The target is a bacterial ABC-type quaternary amine transporter, or possibly just one domain of it. The site spans helices, strands and loops, and combines a hydrophobic, partly aromatic surface with several basic residues. The binder is a 117-residue nanobody.

Target sequence: MIPVLKNINLDIQQGEFISLVGPSGCGKTTTLRIIADLISPSSGTVLIGGQTPRQARLQRRYGMVFQSAVLYDWRTVIKNVMLPLEIMKLPRQEQLQRAEAMLDMVGLKDYATHYPGQLSGGMQQRVGIARALALKPDILLMDEPFSALDEFTREKLHEDLLQIWQKTHKTIVFVTHNIAEAVYLSDRVCVMSPHPGRISNIIEIGLPRPRNPQAKTSATFSAYVNLVRSSFEGV

Starting nanobody: QVQLVESGGGLVQAGDSLRLSCAASGRTDSIDELGWFRQAPGKERERVASILLSDDSTDYADSVKGRFTISRDNAKRTLYLQMNTLKPEDTAVYYCAAFELFFPPYWGQGTQVTVSS

Folding the sequences together gives this model.
């Protein structure tokens, strides 16, 4: 049963990195799926750079990364990354060149001819990110993309994602249960509460860009983490 | 939402032919690829054949090449799998799948194919 969502109104700015956080059942994944046009909202309005979710989906304006990488096991790594480009009928040489560039960007250049079953979970997620970026989407939607990964792999992927975002300034919507992850990555953290699923607070994160991993030990970072955590308690 | 309903399964003898059908309904305008998968008891689901909707290019598992043919009728929103020269090892539940780029696939409920020796 999909949780009931009441009056979800969210205006995501172009180039913004926004996270959705909240306890299980609060509707954060459901909200992401509304943004992706996978389901219709019960009420409320979502705009992404001035467009509806359906307009964005039909115009191929977004890439998506799920907690499970959703790779095609019968395709090699490079062919998984090429798939969006095949669908858009780009010339084969351009498909290969872009896919190789995206694999290089996520540090998997040497694994192009491997199959997903030969990769670690972290490597599969990097292939998923490369595939999502291959069409050069305006919007990147991420549903707990690092939750199944060990801490070191997660930290490296945080830095990789921020470097990509900083270079391209894509709009990112990032669903996570990890408060520290949300604070570190995002411009805004959207706190969701259950029963009914709703936005209970939006917290602007004033940490400097580019993010510095050493910031995670700072008093300022801890203060933002505590502010987000206390927002759950104030519902 | 996309809904997929398979039909055409049954019990046949080795060497026989069957044709499976999959009717698609709902929001199909964003589907990029269609496929047939199968799952034998105690085994993982495996791809049998797929067709990319942008250019109708097809891809087949090695175990079925030359024997199976995937096709579609866009006007009827129907996917087909023509299965010729069936073998006992083709016995499985056959699933229709629809793929939208980046999203989890949509699955039908499956149709049983049993090939007796």
């Amino acid at each position: 049963m999909i949780p009931v969502l009441k009056n979800i109104n969210l205006d995501i700015q172009q180039g913004e990195f926004i996270s959705l956080v909240g306890p299980s059942g609060c509707g954060k994944t459901t909200t992401l799926r509304i943004i992706a046009d996978l389901i219709s909202p019960s009420s409320g309005t979502v705009l992404i750079g001035g467009q509806t979710p359906r307009q964005a989906r039909l115009q191929r304006r977004y890439g998506m990364v799920f907690q499970s990488a959703v790779l095609y096991d019968w395709r090699t790594v490079i062919k998984n990354v090429m798939l969006p480009l095949e669908i858009m009928k780009l010339p084969r040489q351009e498909q290969l060149q872009r896919a190789e560039a995206m694999l290089d960007m996520v540090g998997l250049k040497d694994y192009a001819t491997h199959y997903p079953g030969q990769l670690s979970g972290g490597m599969q997620q990097r292939v998923g990110i490369a595939r999502a970026l291959a069409l050069k989407p305006d919007i990147l939607l991420m549903d707990e993309p690092f939750s199944a990964l060990d801490e070191f792999t997660r930290e490296k992927l945080h830095e990789d994602l921020l470097q990509i975002w900083q270079k391209t300034h894509k709009t990112i919507v990032f669903v996570t249960h990890n408060i520290a992850e949300a604070v570190y990555l995002s411009d805004r953290v959207c706190v969701m509460s259950p029963h009914p699923g709703r936005i209970s607070n939006i917290i602007e994160i004033g940490l400097p860009r580019p993010r510095n991993p050493q910031a995670k030990t700072s008093a300022t970072f801890s203060a933002y983490v505590n502010l987000v955590r206390s927002s759950f308690e104030g519902v | 939402q996309v809904q997929l309903v398979e039909s055409g399964g049954g019990l046949v003898q080795a060497g026989d032919s069957l044709r499976l059908s999959c009717a698609a309904s709902g929001r199909t305008d964003s589907i990029d690829e269609l496929g047939w998968f199968r799952q034998a008891p105690g085994k993982e689901r495996e791809r049998v054949a797929s067709i990319l909707l942008s250019d109708d290019s097809t891809d087949y598992a090695d175990s079925v090449k030359g024997r199976f043919t995937i096709s579609r009728d866009n006007a009827k929103r129907t996917l087909y799998l023509q299965m010729n020269t069936l073998k006992p090892e083709d016995t499985a539940v056959y699933y229709c799948a629809a793929f939208e780029l980046f999203f989890p696939p949509y699955w039908g409920q499956g149709t049983q194919v049993t090939v007796s020796s």

Numbering runs sequentially along each chain, with no antibody scheme. All structures and binding changes here were computed, and none was measured. Each step mutated the parent sequence, meaning the best nanobody up to that point.

Step 1 was F103L in CDR3, where the phenylalanine lay against target A36, L38, Y62, M64 and F66. Neither parent nor variant was predicted to be the better binder, so the parent stayed. Leucine reached only L38 and F66, while binder P104 picked up target V70, which may have offset the loss.

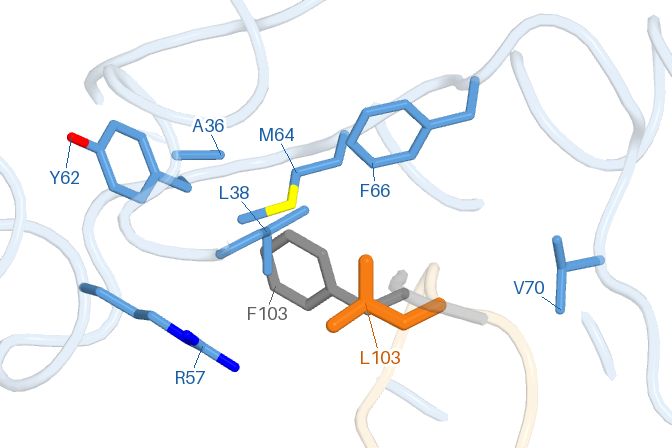
F103L near target L38, M64 and F66, with the old side chain gray, the new one orange and target residues blue. Only one of the repeated predictions is pictured each time, with dashes for its possible hydrogen bonds; a bond that most other predictions lack is treated as absent in the text.

Step 2, S30D, replaced a CDR1 serine that grazed target R57. Predicted affinity was maintained, and the mutation was not kept. The aspartate formed a salt bridge with R57, but such pairs often barely repay the cost of shedding water.

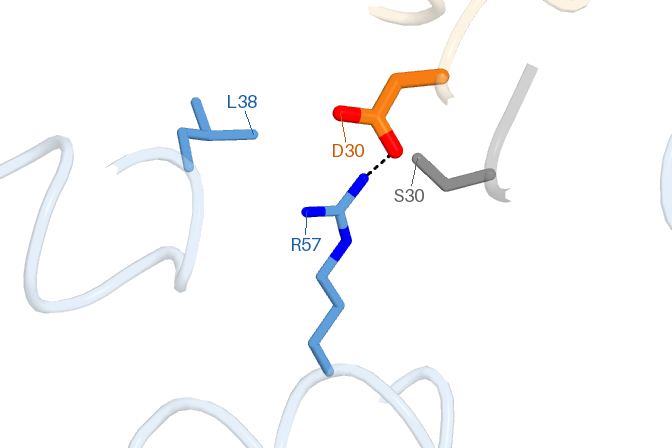
S30D beside target L38 and R57.

Step 3, F99K, changed a CDR3 ring resting on target Y72 and W74. With it in place, the binder was predicted to underperform the parent badly. No reliable pose emerged, so the lysine's contacts are unknown. A charge probably suited this aromatic patch poorly.

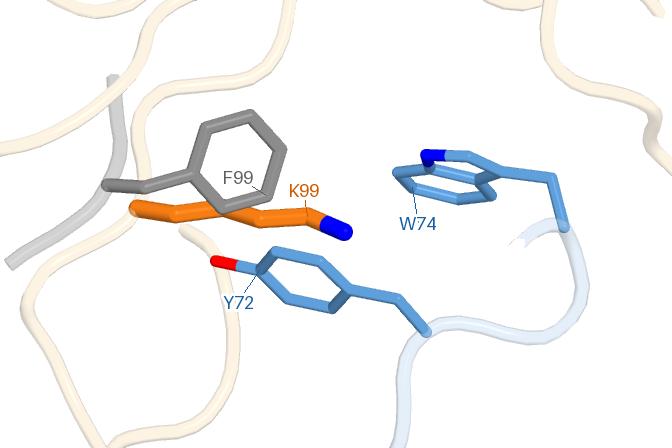
F99K with target Y72 and W74.

Step 4 paired S30L with F99I, replacing the serine near target R57 and the ring on Y72 and W74. The variant was the better predicted binder and became the parent. L30 lay along R57, and I99 still touched both aromatics. Binder F103 gained a backbone hydrogen bond to Y72, though F102 lost target P84. Extra nonpolar contact may have helped, but neither mutation can be credited alone.

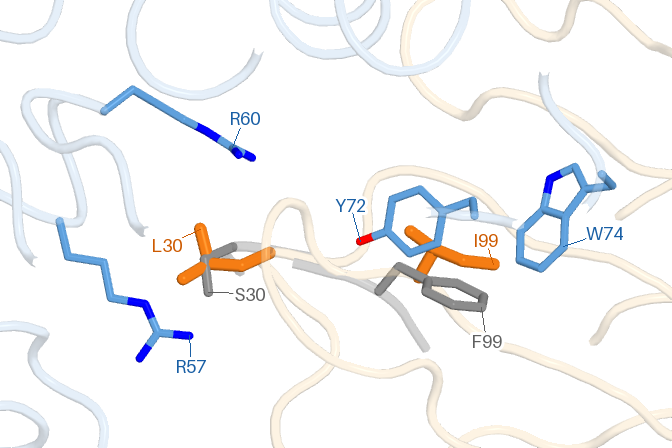
S30L and F99I with target R57, Y72 and W74.

Step 5 combined L101F and F102V in CDR3. L101 had touched target L83, P84 and I87, while F102 sat against G63, M64, R131 and A132 and made a backbone hydrogen bond to Y72. Predicted affinity worsened sharply, and the pair was dropped. F101 lost L83, and V102 kept only M64. Valine probably left a gap, although the bulkier 101 may also have hurt.

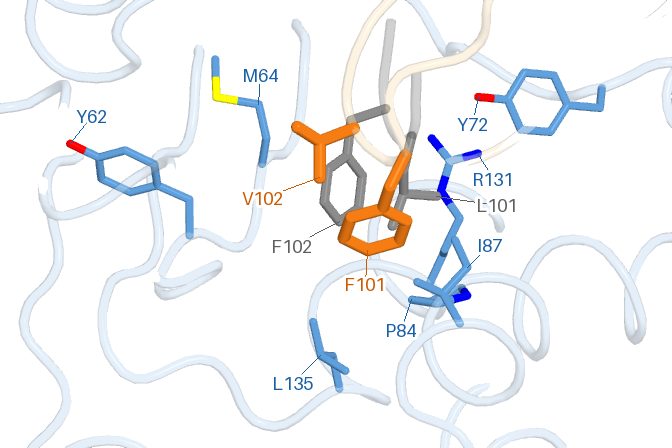
L101F and F102V among target M64, P84, I87 and R131.

Step 6, F102Y, added a hydroxyl to that same ring by target M64 and R131. The variant was predicted to outperform the parent and replaced it. Tyrosine kept the old contacts and added F66. Binder R27 and S54 also gained hydrogen bonds to the backbones of target L38 and I87, respectively. No hydrogen bond from the new hydroxyl was evident, so better seating is a plausible explanation.

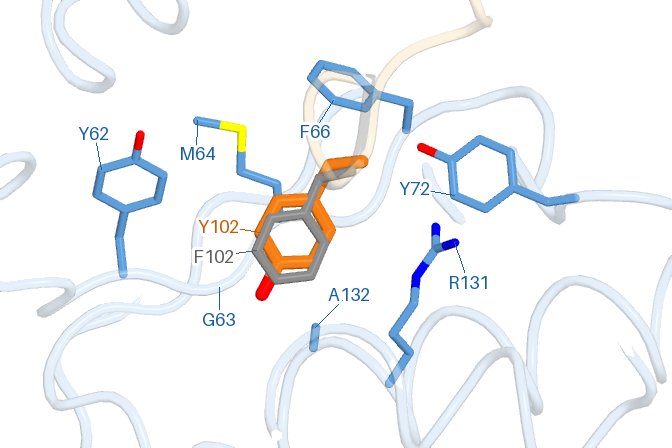
F102Y with target G63, M64, F66, R131 and A132.

Step 7 made F103I and P105S in CDR3. F103 had contacted target L38, M64 and F66, with a backbone bond to Y72, and P105 had rested on Y72 and W74. The parent was by far the better predicted binder and stayed. The variant adopted a different pose, with I103 against F66, P84 and R131 and S105 just brushing F66. Either beta branching or the loss of a rigid proline could have reshaped the loop.

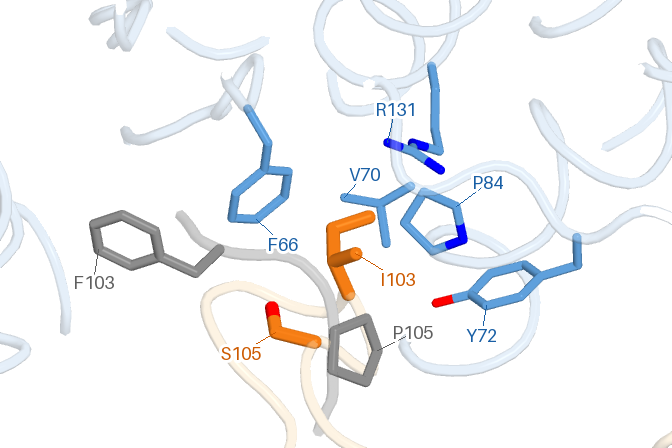
F103I and P105S near target F66, Y72, P84 and R131, with the old binder overlaid on the new pose.

Step 8 joined D55T, at a CDR2 aspartate that scarcely reached target K89, with F103L, at the ring on L38, M64 and F66. Predicted affinity improved, and both were carried forward. T55 settled against K89. L103 gave up M64 but kept the rest, including the Y72 backbone bond, and binder L30 gained target L58. F103L had been neutral earlier, which hints at T55, but the background had since changed.

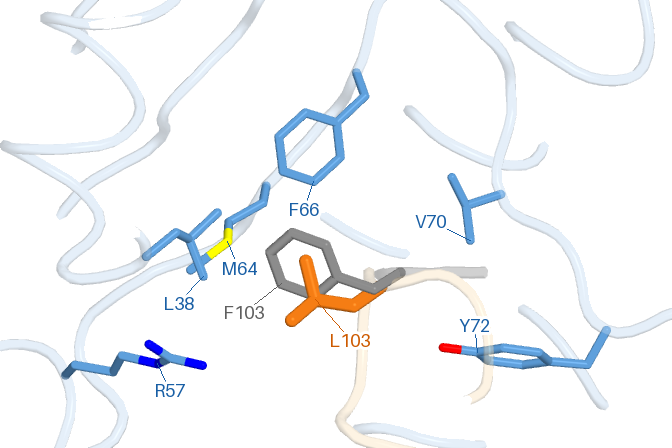
F103L beside target L38, M64, F66 and Y72.

Step 9 made L30I and D32E in CDR1. L30 had touched target R57 and L58, and D32 had formed a salt bridge with R60 while contacting I87. The variant was predicted to underperform the parent and was discarded. I30 traded L58 for L38, and E32 kept the old contacts. Binder D29 took over the R57 salt bridge from E100 and approached the like-charged target D37, while Y102 lost A132 and its Y72 bond. These conservative changes apparently disturbed the neighboring CDR3.

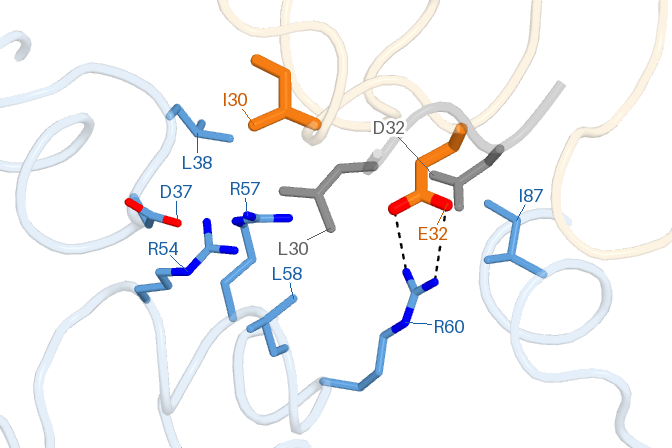
L30I and D32E with target L38, R57, L58, R60 and I87.

Step 10 combined D32L, at the partner of target R60, with L52K, at a CDR2 leucine on E86 and I87. The parent was much the stronger predicted binder and was retained. The pose shifted, and L32 touched L83 instead. K52 formed a salt bridge with E86 but also sat near the positive R75. The lost R60 pairing and the repulsion could both have contributed.

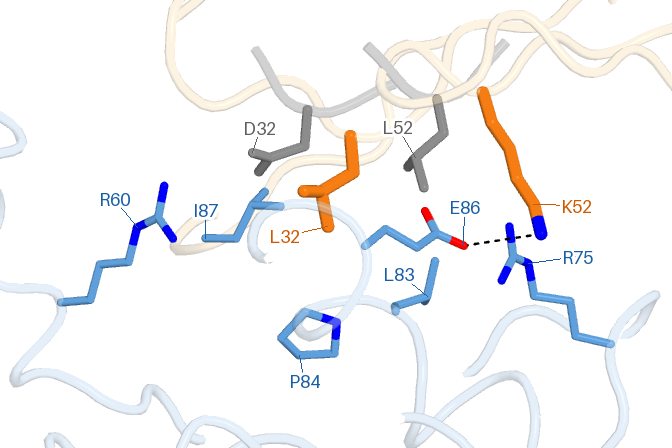
D32L and L52K near target R60, R75, L83 and E86.

Step 11 restored two starting residues with L30S and L103F, removing the leucines on target R57 and L58 and on L38 and F66. Predicted affinity worsened, so the leucines stayed. S30 hydrogen-bonded to R57 and F103 regained M64. Those gains seemingly did not make up for the nonpolar contact lost at 30, though the two effects were not separated.

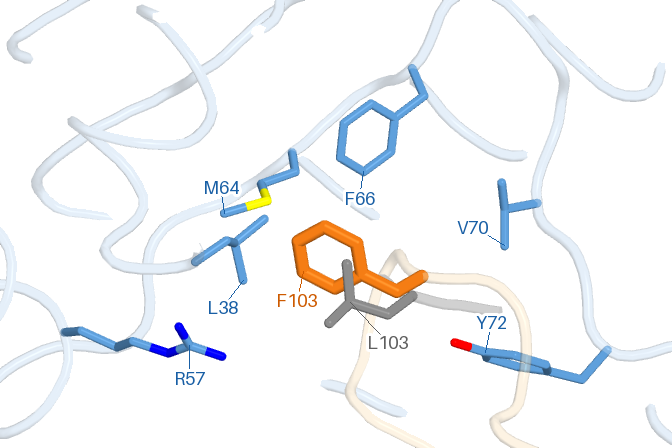
L103F with target L38, M64 and F66.

Step 12, D32Y, changed only the aspartate contacting target R60 and I87. The variant was predicted to fall far short of the parent and was dropped. Tyrosine touched L83 and I87 but lost the salt bridge. Binder L52 also came off target E86 and I87, and S54 lost its bond to I87. The ring probably both removed a useful charge and crowded CDR2 away.

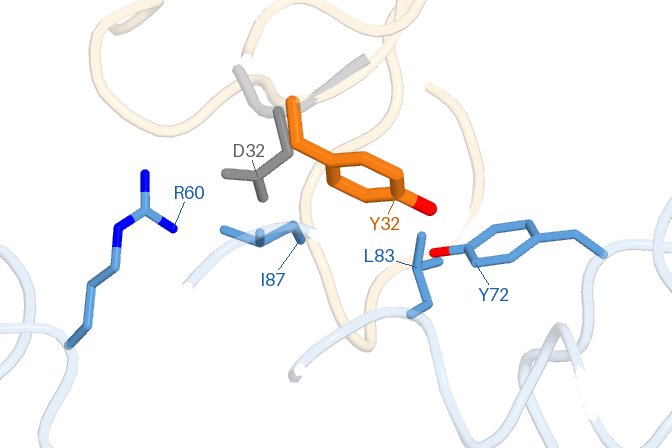
D32Y beside target R60, L83 and I87.

Step 13, Y102S, removed the ring lying against target G63, M64, R131 and A132. Of the two, the parent was the better predicted binder and was kept. Serine held the Y72 backbone bond and hydrogen-bonded to the M64 backbone, but this apparently could not replace the ring's packing.

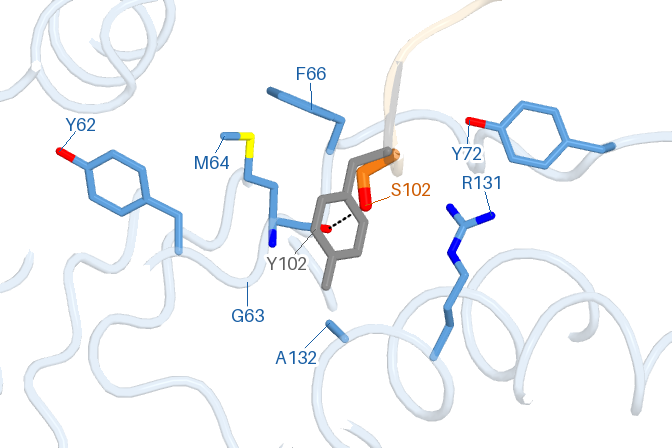
Y102S with target G63, M64, R131 and A132.

Step 14, T55L, enlarged the residue touching target K89. Predicted affinity was about the same, so threonine remained. Leucine also leaned on K89, while binder L52 lost target I87. The extra bulk seemed to bring no net benefit.

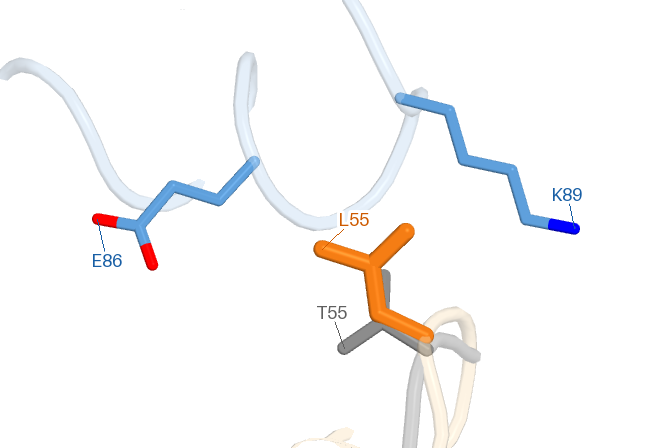
T55L near target E86 and K89.

Step 15, L101R, replaced the leucine on target L83, P84 and I87. The variant was predicted to underperform the parent and was not kept. Arginine retained I87, lost L83 and P84, and lay against target R60. Poorer packing and like-charge repulsion were the likely costs.

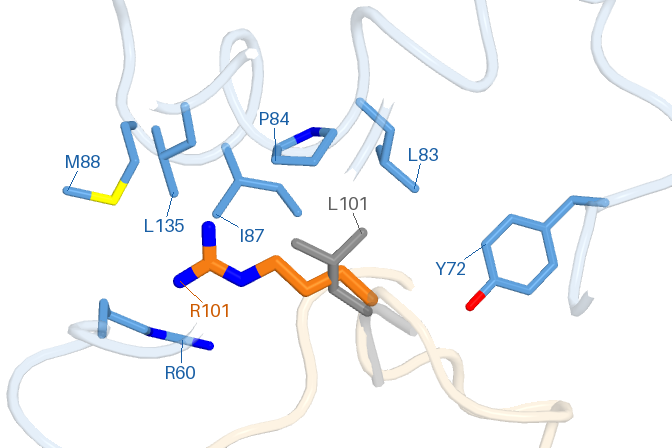
L101R among target R60, L83, P84 and I87.

Step 16 paired E33I, at a CDR1 glutamate salt-bridged to target R75, with I99G, at the isoleucine on Y72 and W74. The parent was the better predicted binder by a wide margin and stayed. I33 touched Y72 instead of R75, and G99 hardly reached Y72. Binder Y102 and L103 both lost their backbone bonds to Y72. Glycine may have loosened CDR3, but the missing salt bridge could matter too.

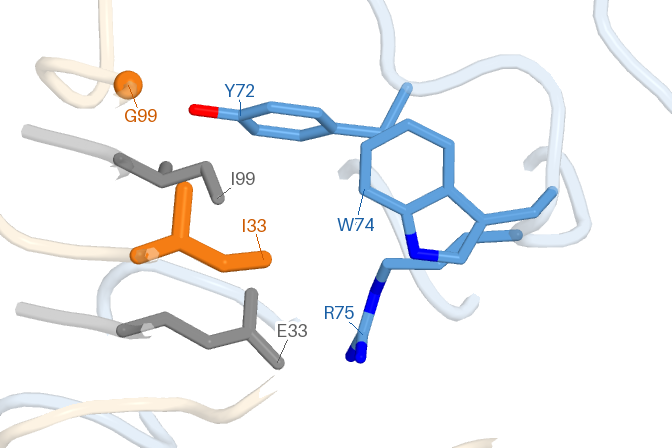
E33I and I99G with target Y72, W74 and R75.

The best design overall came from step 8 and carried S30L, D55T, F99I, F102Y and F103L. It was predicted to bind far better than the start, with a confidently modeled interface.

Final nanobody: QVQLVESGGGLVQAGDSLRLSCAASGRTDLIDELGWFRQAPGKERERVASILLSTDSTDYADSVKGRFTISRDNAKRTLYLQMNTLKPEDTAVYYCAAIELYLPPYWGQGTQVTVSS

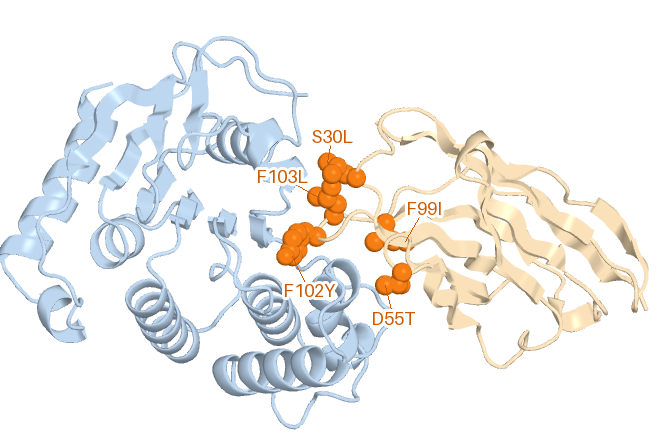
The final complex, with the target pale blue, the binder pale orange and side chains that differ from the start as orange spheres.

For this target, the predictions favored a largely hydrophobic CDR3 carrying the interface. That meant isoleucine at 99 and proline at 105 on target Y72 and W74, leucine at 101 on L83, P84 and I87, and an aromatic ring at 102, preferably tyrosine, against M64 and R131. Position 103 accepted leucine or phenylalanine on L38 and F66. The best design also kept CDR3 backbone bonds to Y72, with framework F37 and R47 resting on W74.

Around that core, the predictions favored keeping binder D32 paired with target R60 and, less certainly, E33 with R75. Binder D29 and E100 met target R54 and R57 but were never varied. Leucines at 30 and 52 and threonine or leucine at 55 suited the edges, although the evidence at 30 and 52 came largely from paired mutations. The predictions argued against positive charges at 99 and 101, small side chains at 102 and a bulky replacement for D32, and a new salt bridge alone was no guarantee of a gain.